# Designing a nanobody against a DUF7455 domain-containing protein

The target is a DUF7455 domain-containing protein from Actinomycetes, or possibly one domain of it.

Target sequence: MTPTLMPPPETAARPTTGERCDRCSAAAKVRILLADGAGDLVFCGHHANKYAEQLVKIAVDYVVDPEVTWRGSDMMSKN

Starting nanobody, numbered sequentially along the chain: DVQLVESGGGLVQAGGSLRLSCAASGFTDDPQLEYWGRQAPGKGREWVSGIISAIGLIAYASSVKGRFTISRDNAKNTLYLQMNNLKPEDTALYYCARIVYDPETKKPFAYWGQGTQVTVSS

The predicted pose of the binder on its target:
């Protein structure tokens, strides 16, 4: 088990109005919370879905704007 | 044993530059994310910059964009952070980290270095 002694990030929220996709600078729609308190990344719906397989390998949690369906949610099994 | 060792910190005047290095050893798997974070005294950790090589992503926190440049030397397995136009608010312990994915447990986990201190005087 890789221990984490750091608390999780503060309450996660949908990307705010000013937040831009970390890939392309379009409006962010998905927040990816990184493992072990490493912070978060935000993506537009397009890039969040394009890279879903990679993003689920770094995420411990996520928050998605209601107008977007993110493929990664199905991939993030708890077991 | 896996290890991340940061170097290159120090005391510098505002407007100055430093280059941080993070040497990685002992890792058998490619990382899912390599990044720099920082922690100022009495404050929480702040994400600074990262690379996801598999998708060609380089990202920066807005507070450092245009001033800091992340890069990596694959042959040396070393991550760099070039810090230019440093400001007193950049004063912090800078640490590198890797997120790796364990396919058996299907969980990501992070390895962190001990950090290197950067102090920017006004």

Every structure and binding outcome here is computed rather than measured.

## 1. Gln32 to Tyr

Problem: In the starting binder, our first running best, Gln32 of CDR1 lies against target Lys57 and Ile58. Is the prediction a gain, a loss or no change from Gln32 to Tyr?

Solution: A loss. Tyrosine keeps both contacts and adds a hydrogen bond to target Lys57, so the contacts do not explain the result. Gln32 stays.

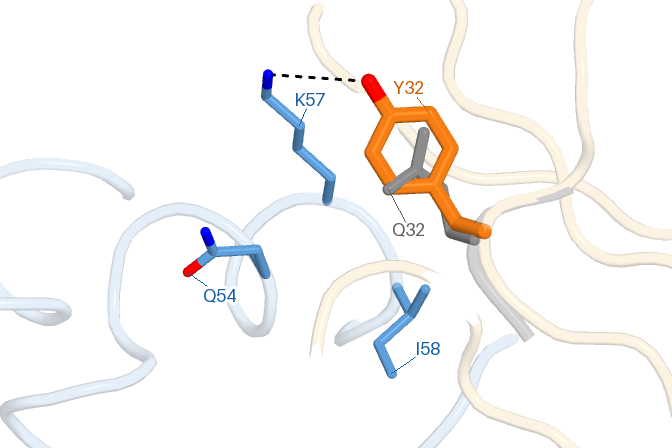
Gln32 to Tyr, with the old side chain gray, the new one orange, and target Gln54, Lys57 and Ile58 blue. Dashes in these pictures mark polar contacts in a single prediction; only those that persist from model to model count as bonds in the text.

## 2. Pro108 to Phe

Problem: Pro108 in the binder's CDR3 rests on target Ala35 and Ile58. Rate Pro108 to Phe for predicted binding: helps, hurts or neutral?

Solution: It hurts badly, and Pro108 stays. The variant cannot be placed reliably on the target. Proline's rigid ring may shape the loop, or phenylalanine may be too bulky here.

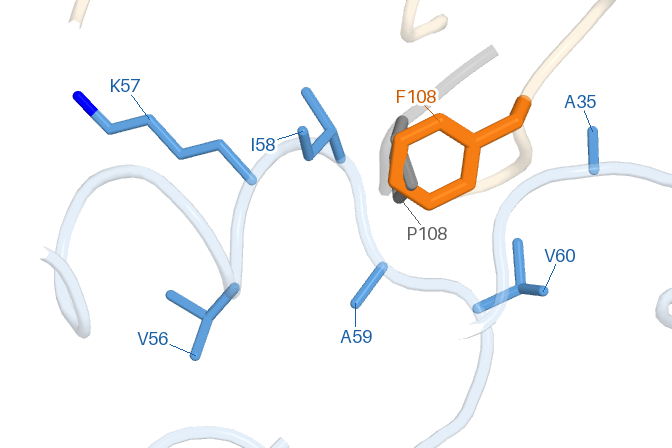
Pro108 to Phe, with target Ala35, Lys57 and Ile58.

## 3. Ile99 to Leu, Tyr101 to Ile

Problem: In CDR3, Ile99 touches target Ala35 and Ile58, while Tyr101 meets target Lys57. Would a variant with Ile99 to Leu and Tyr101 to Ile be preferred over the running best?

Solution: No, the running best is predicted to bind better. Leu99 keeps target Ile58 but loses Ala35, and Ile101 still reaches target Lys57. Either the altered branching or the missing aromatic ring could be responsible.

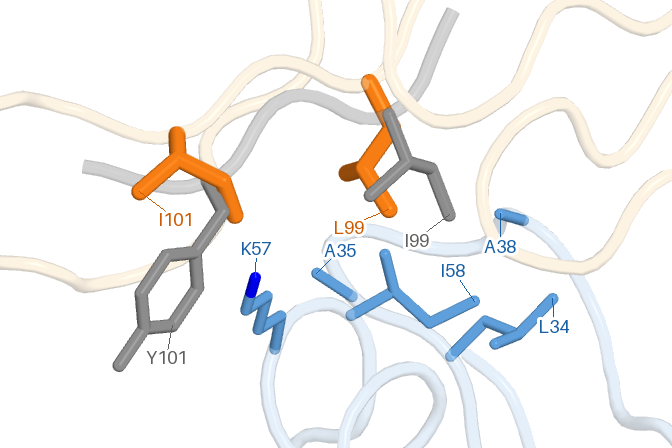
Ile99 to Leu and Tyr101 to Ile, with target Ala35, Lys57 and Ile58.

## 4. Gly56 to Glu, Tyr101 to Ile

Problem: The backbone of Gly56 in CDR2 hydrogen-bonds to target Arg23, and binder Tyr101 touches target Lys57. Can you tell how predicted binding shifts, if at all, with Gly56 to Glu and Tyr101 to Ile?

Solution: It shifts downward, and neither is kept. Glu56 loses the hydrogen bond and finds no lasting partner, despite a charge that could suit arginine. Ile101 still meets target Lys57, but may share the blame.

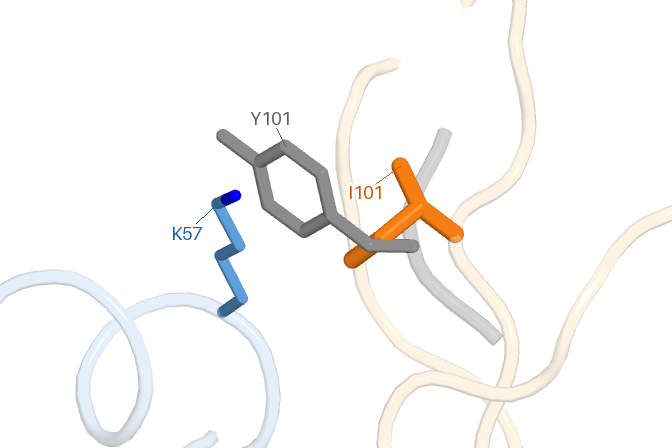
Tyr101 to Ile, with target Lys57.

## 5. Tyr101 to Trp, Lys106 to Arg

Problem: In CDR3, Tyr101 touches target Lys57, while Lys106 has no consistent partner. Determine whether Tyr101 to Trp with Lys106 to Arg retains, exceeds or falls short of the running best's predicted binding.

Solution: It exceeds it, and both replacements carry forward. Trp101 stays against target Lys57, and Arg106 now touches and hydrogen-bonds to target Asn79. A broader ring beside lysine and arginine's longer reach are both plausible contributors.

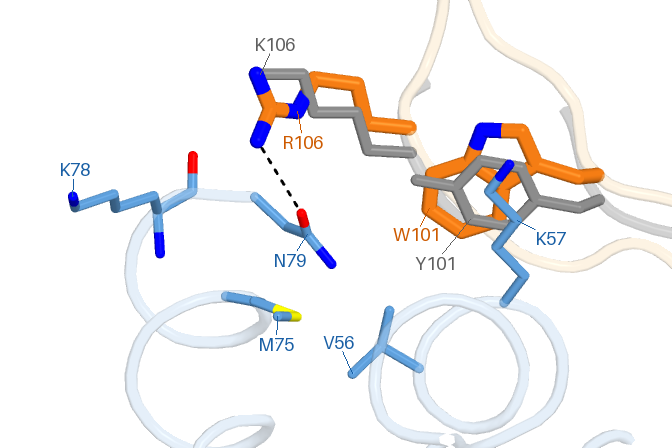
Tyr101 to Trp and Lys106 to Arg, with target Lys57, Lys78 and Asn79.

## 6. Ile55 to Ser, Ala110 to Pro

Problem: Ile55 in CDR2 lies against target Tyr51 and Gln54, and its backbone hydrogen-bonds to target Arg23. Ala110 in CDR3 touches target Asp36. Gain, loss or no change from Ile55 to Ser with Ala110 to Pro?

Solution: A large predicted loss, so both are dropped. Ser55 keeps only target Tyr51, while Pro110 adds target Ala35. The binder shifts, and its Gly56 loses the bond to target Arg23. Lost hydrophobic bulk or a constrained backbone could explain the movement.

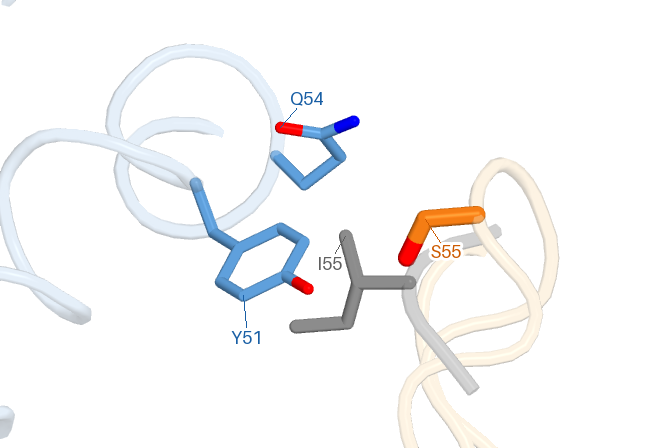
Ile55 to Ser, with target Tyr51 and Gln54.

## 7. Ile55 to Val, Ala59 to Val, Ala110 to Val

Problem: Binder Ile55 and Ala110 start with those same contacts, and Ala59 in CDR2 touches target Asp22. Rate replacing all three with Val: helps, hurts or neutral?

Solution: It hurts predicted binding, and the running best stands. The valines keep the side-chain contacts, and Val110 adds target Ala35, but the binder moves and its positions 55 and 56 lose their backbone bonds to target Arg23. Even modest size changes seem able, together, to unseat CDR2.

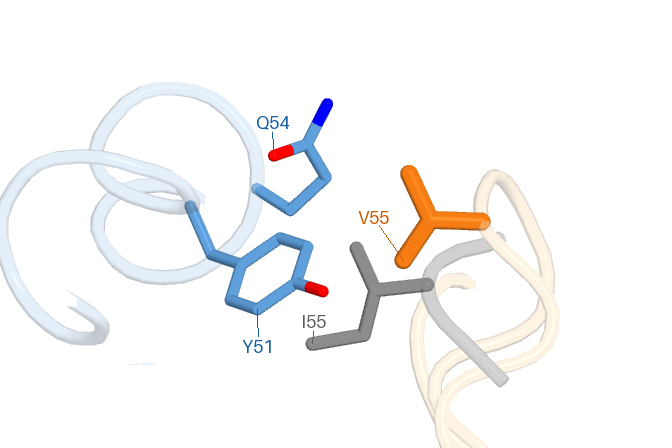
Ile55 to Val, with target Tyr51 and Gln54.

## 8. Gln32 to Asp

Problem: Binder Gln32 touches target Lys57 and Ile58. Would the Gln32 to Asp variant be preferred over the running best for engaging the target?

Solution: Yes, it is predicted to bind better and becomes the running best. Asp32 touches only target Lys57. Binder Ile52 gains target Ile58 and binder Trp101 gains target Asn79, although binder Arg106 loses its hydrogen bond. A short, negative side chain near lysine probably helps, though no salt bridge appears in this structure.

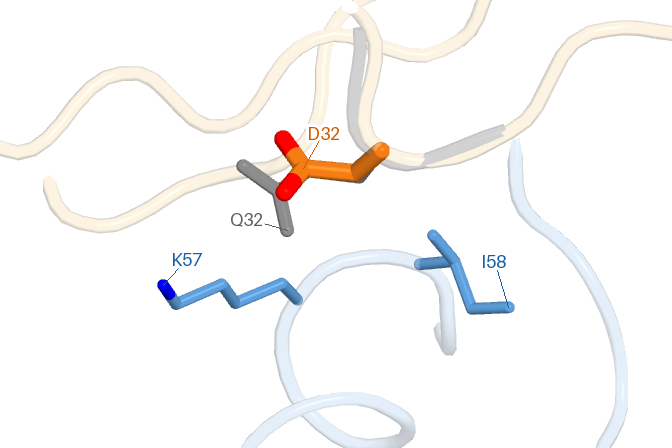
Gln32 to Asp, with target Lys57 and Ile58.

## 9. Ile55 to Trp, Tyr111 to Val

Problem: Binder Ile55 meets target Tyr51 and Gln54, while Tyr111 in CDR3 makes no lasting contact. How does predicted binding shift, if at all, with Ile55 to Trp and Tyr111 to Val?

Solution: It shifts sharply downward, and neither is kept. Trp55 additionally reaches target Arg23, Phe43 and Leu55, but binder Ile52 and Trp101 lose their newly gained contacts. The large ring may crowd the interface, or Val111, still without a partner, may support CDR3 less well.

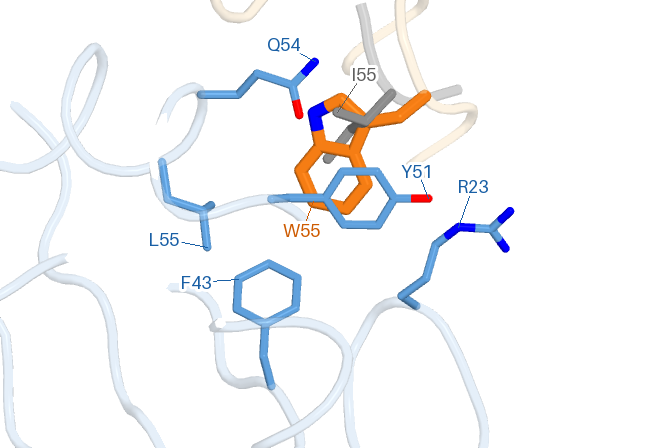
Ile55 to Trp, with target Arg23, Phe43, Tyr51, Gln54 and Leu55.

## 10. Ile55 to Pro

Problem: Binder Ile55 rests on the target helix bearing Tyr51 and Gln54. Determine whether Ile55 to Pro retains, exceeds or falls short of the running best's predicted binding.

Solution: It falls far short, so Ile55 stays. Proline only grazes target Gln54, and the binder changes position. It probably lacks isoleucine's reach toward the helix and may also distort the loop.

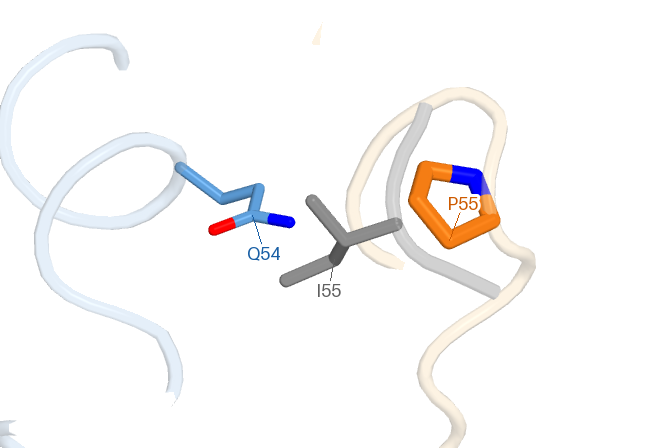
Ile55 to Pro, with target Gln54 and the old binder overlaid on the new pose.

## 11. Leu33 to Tyr, Tyr35 to Asn, Ala110 to Gln

Problem: Binder Leu33 and Tyr35 in CDR1 and Ala110 in CDR3 touch one target loop, at Leu34, Ala38 and Asp36 respectively. Gain, loss or no change from Leu33 to Tyr, Tyr35 to Asn and Ala110 to Gln?

Solution: A predicted gain, and all three carry forward. Tyr33 touches target Leu34, Ala38 and Ile58 and hydrogen-bonds to the Ala38 backbone, as binder Trp47 now does too. Asn35 stays against target Ala38. Gln110 meets target Ala35 and bonds to the target's Asp36 backbone. Polar groups seem to suit this loop's backbone, though no single replacement can take the credit.

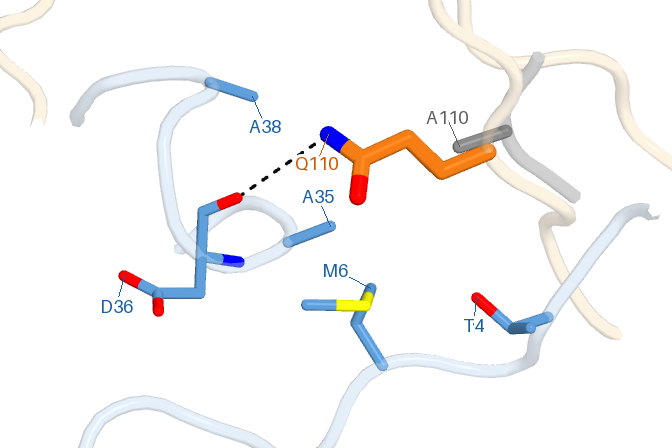
Ala110 to Gln, with target Ala35, Asp36 and Ala38.

## 12. Trp101 to Gly, Pro108 to Ser, Tyr111 to Asn

Problem: In CDR3, Trp101 touches target Lys57 and Asn79, Pro108 skims target Leu5 and Lys57 through Val60, and Tyr111 brushes target Met1. Rate Trp101 to Gly, Pro108 to Ser and Tyr111 to Asn together: helps, hurts or neutral?

Solution: The set hurts predicted binding and is dropped. Gly101 and Ser108 only graze target Lys57, and Asn111 has no regular partner. Binder Asp32 gains a salt bridge to that lysine, which apparently cannot offset lost ring contacts or a more flexible loop.

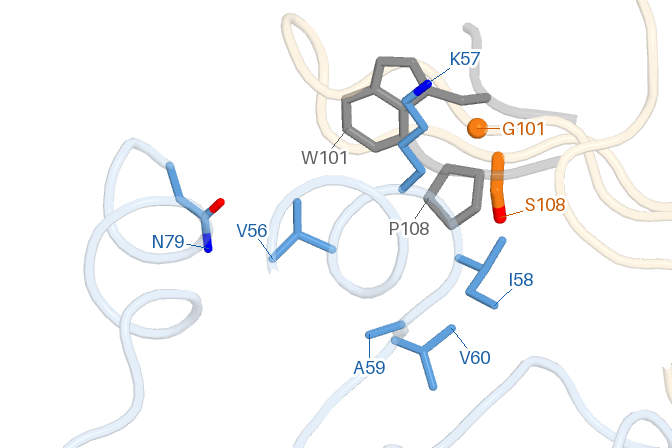
Trp101 to Gly and Pro108 to Ser, with target Lys57, Ile58 and Asn79.

## 13. Ile55 to Tyr

Problem: In the running best, Ile55 touches target Tyr51 and Gln54 and bonds through its backbone to target Arg23. Would the Ile55 to Tyr variant be preferred?

Solution: No, the running best is expected to bind better. Tyr55 keeps the helix contacts but loses the backbone bond. Binder Asp32 gains hydrogen bonds to target Gln54, while contacts with target Asp22, Lys78 and Asn79 are lost elsewhere. The ring may fit only at the expense of other parts of the interface.

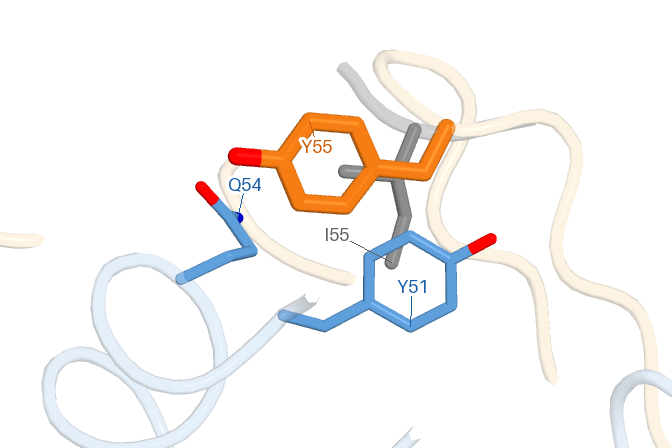
Ile55 to Tyr, with target Tyr51 and Gln54.

## 14. Asp32 to Trp, Leu57 to Ser, Gln110 to Arg

Problem: Binder Asp32 meets target Lys57; Leu57 in CDR2 nestles among target Asp22, Arg23, Leu41 and Phe43; and binder Gln110 engages target Ala35 and Asp36. Can you say how predicted binding shifts, if at all, with Asp32 to Trp, Leu57 to Ser and Gln110 to Arg?

Solution: It shifts far downward, and none is kept. No reliable arrangement of the complex emerges, so contacts cannot explain why. Losing a negative charge, a hydrophobic side chain or glutamine's hydrogen bond could each matter.

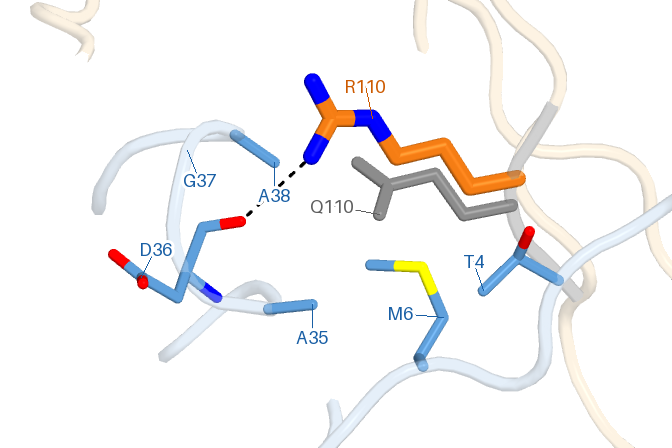
Gln110 to Arg, with target Ala35, Asp36, Gly37 and Ala38.

## 15. Tyr33 to Met, Leu57 to Tyr

Problem: Binder Tyr33 touches target Leu34, Ala38 and Ile58 and bonds to the Ala38 backbone; binder Leu57 meets target Asp22, Arg23, Leu41 and Phe43. Determine whether Tyr33 to Met with Leu57 to Tyr retains, exceeds or falls short of the running best's predicted binding.

Solution: It falls far short, and both are dropped. Met33 trades target Ala38 for Leu41, and binder Trp47 also loses its bond to target Ala38. Tyr57 hydrogen-bonds to target Asp22 but leaves Arg23. Without a hydroxyl, methionine may hold the target loop less well, though either replacement could contribute.

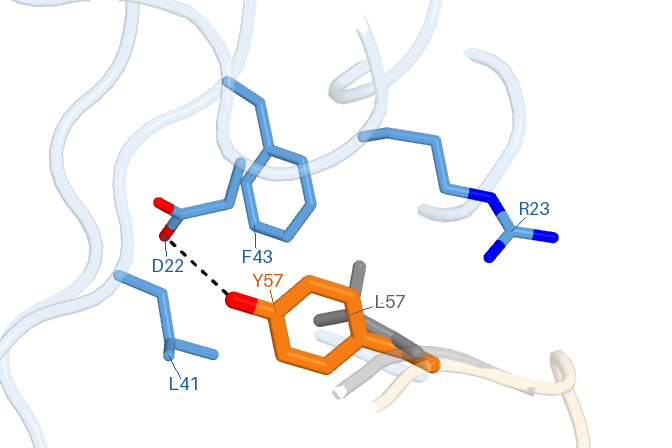
Leu57 to Tyr, with target Asp22, Arg23, Leu41 and Phe43.

## 16. Leu57 to Tyr

Problem: Binder Leu57 spans the target's loop residues Asp22 and Arg23 and strand residues Leu41 and Phe43. Gain, loss or no change from Leu57 to Tyr alone?

Solution: A predicted loss, so Leu57 stays. Tyrosine hydrogen-bonds to target Asp22 but loses Arg23 and Phe43, suggesting that leucine's shape matters more than the added bond. The milder drop than in variant 15 suggests that Tyr33 to Met carries its own cost there.

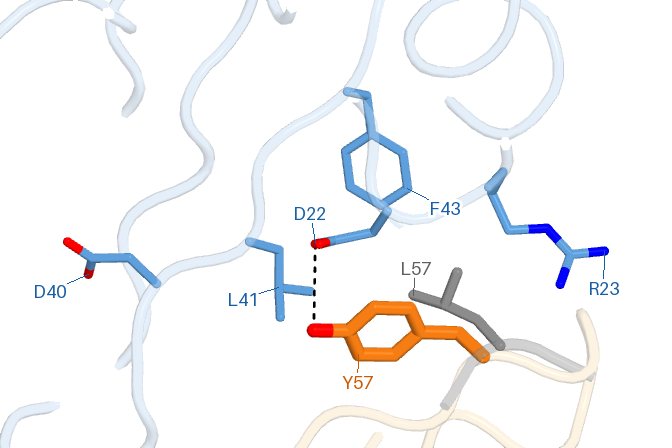
Leu57 to Tyr, with target Asp22, Arg23, Asp40, Leu41 and Phe43.

## What the predictions favor

The overall best is variant 11, predicted to bind far better than the start, with a confidently modelled interface. It carries Gln32 to Asp, Leu33 to Tyr, Tyr35 to Asn, Tyr101 to Trp, Lys106 to Arg and Ala110 to Gln.

Final sequence: DVQLVESGGGLVQAGGSLRLSCAASGFTDDPDYENWGRQAPGKGREWVSGIISAIGLIAYASSVKGRFTISRDNAKNTLYLQMNNLKPEDTALYYCARIVWDPETRKPFQYWGQGTQVTVSS

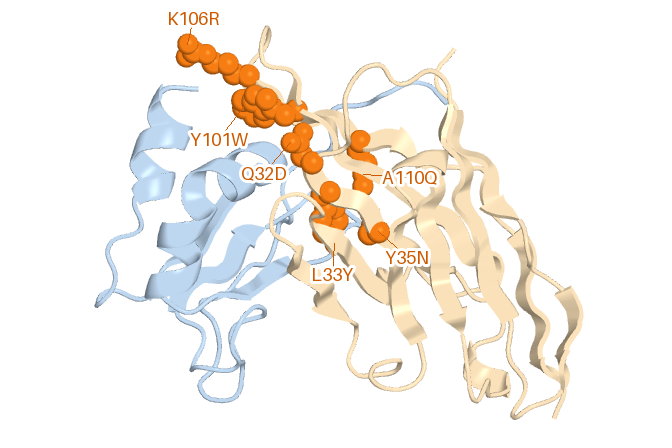
The whole final complex, with the target pale blue, the binder pale orange and side chains that differ from the start as orange spheres.

Along the target loop from Leu34 to Gly39, the predictions favor side chains that hydrogen-bond to backbone: binder Tyr33, Gln110 and framework Trp47, accompanied by Asn35. Framework Arg45 adds a salt bridge to target Asp36. Around target Lys57 they favor a small acid at binder position 32 and a broad aromatic at 101, the latter introduced together with Arg106, which reaches target Lys78 and Asn79.

In CDR2 they favor medium-sized aliphatic side chains: Ile55 against target Tyr51 and Gln54, and Leu57 against target Leu41 and Phe43, with the backbone of binder Ile55 and Gly56 bonded to target Arg23.

They disfavor tyrosine at binder positions 32, 55 and 57, and especially proline at 55 or phenylalanine at 108. On this target, an extra contact or hydrogen bond is not enough to improve predicted binding, particularly when it disturbs the fit of CDR2.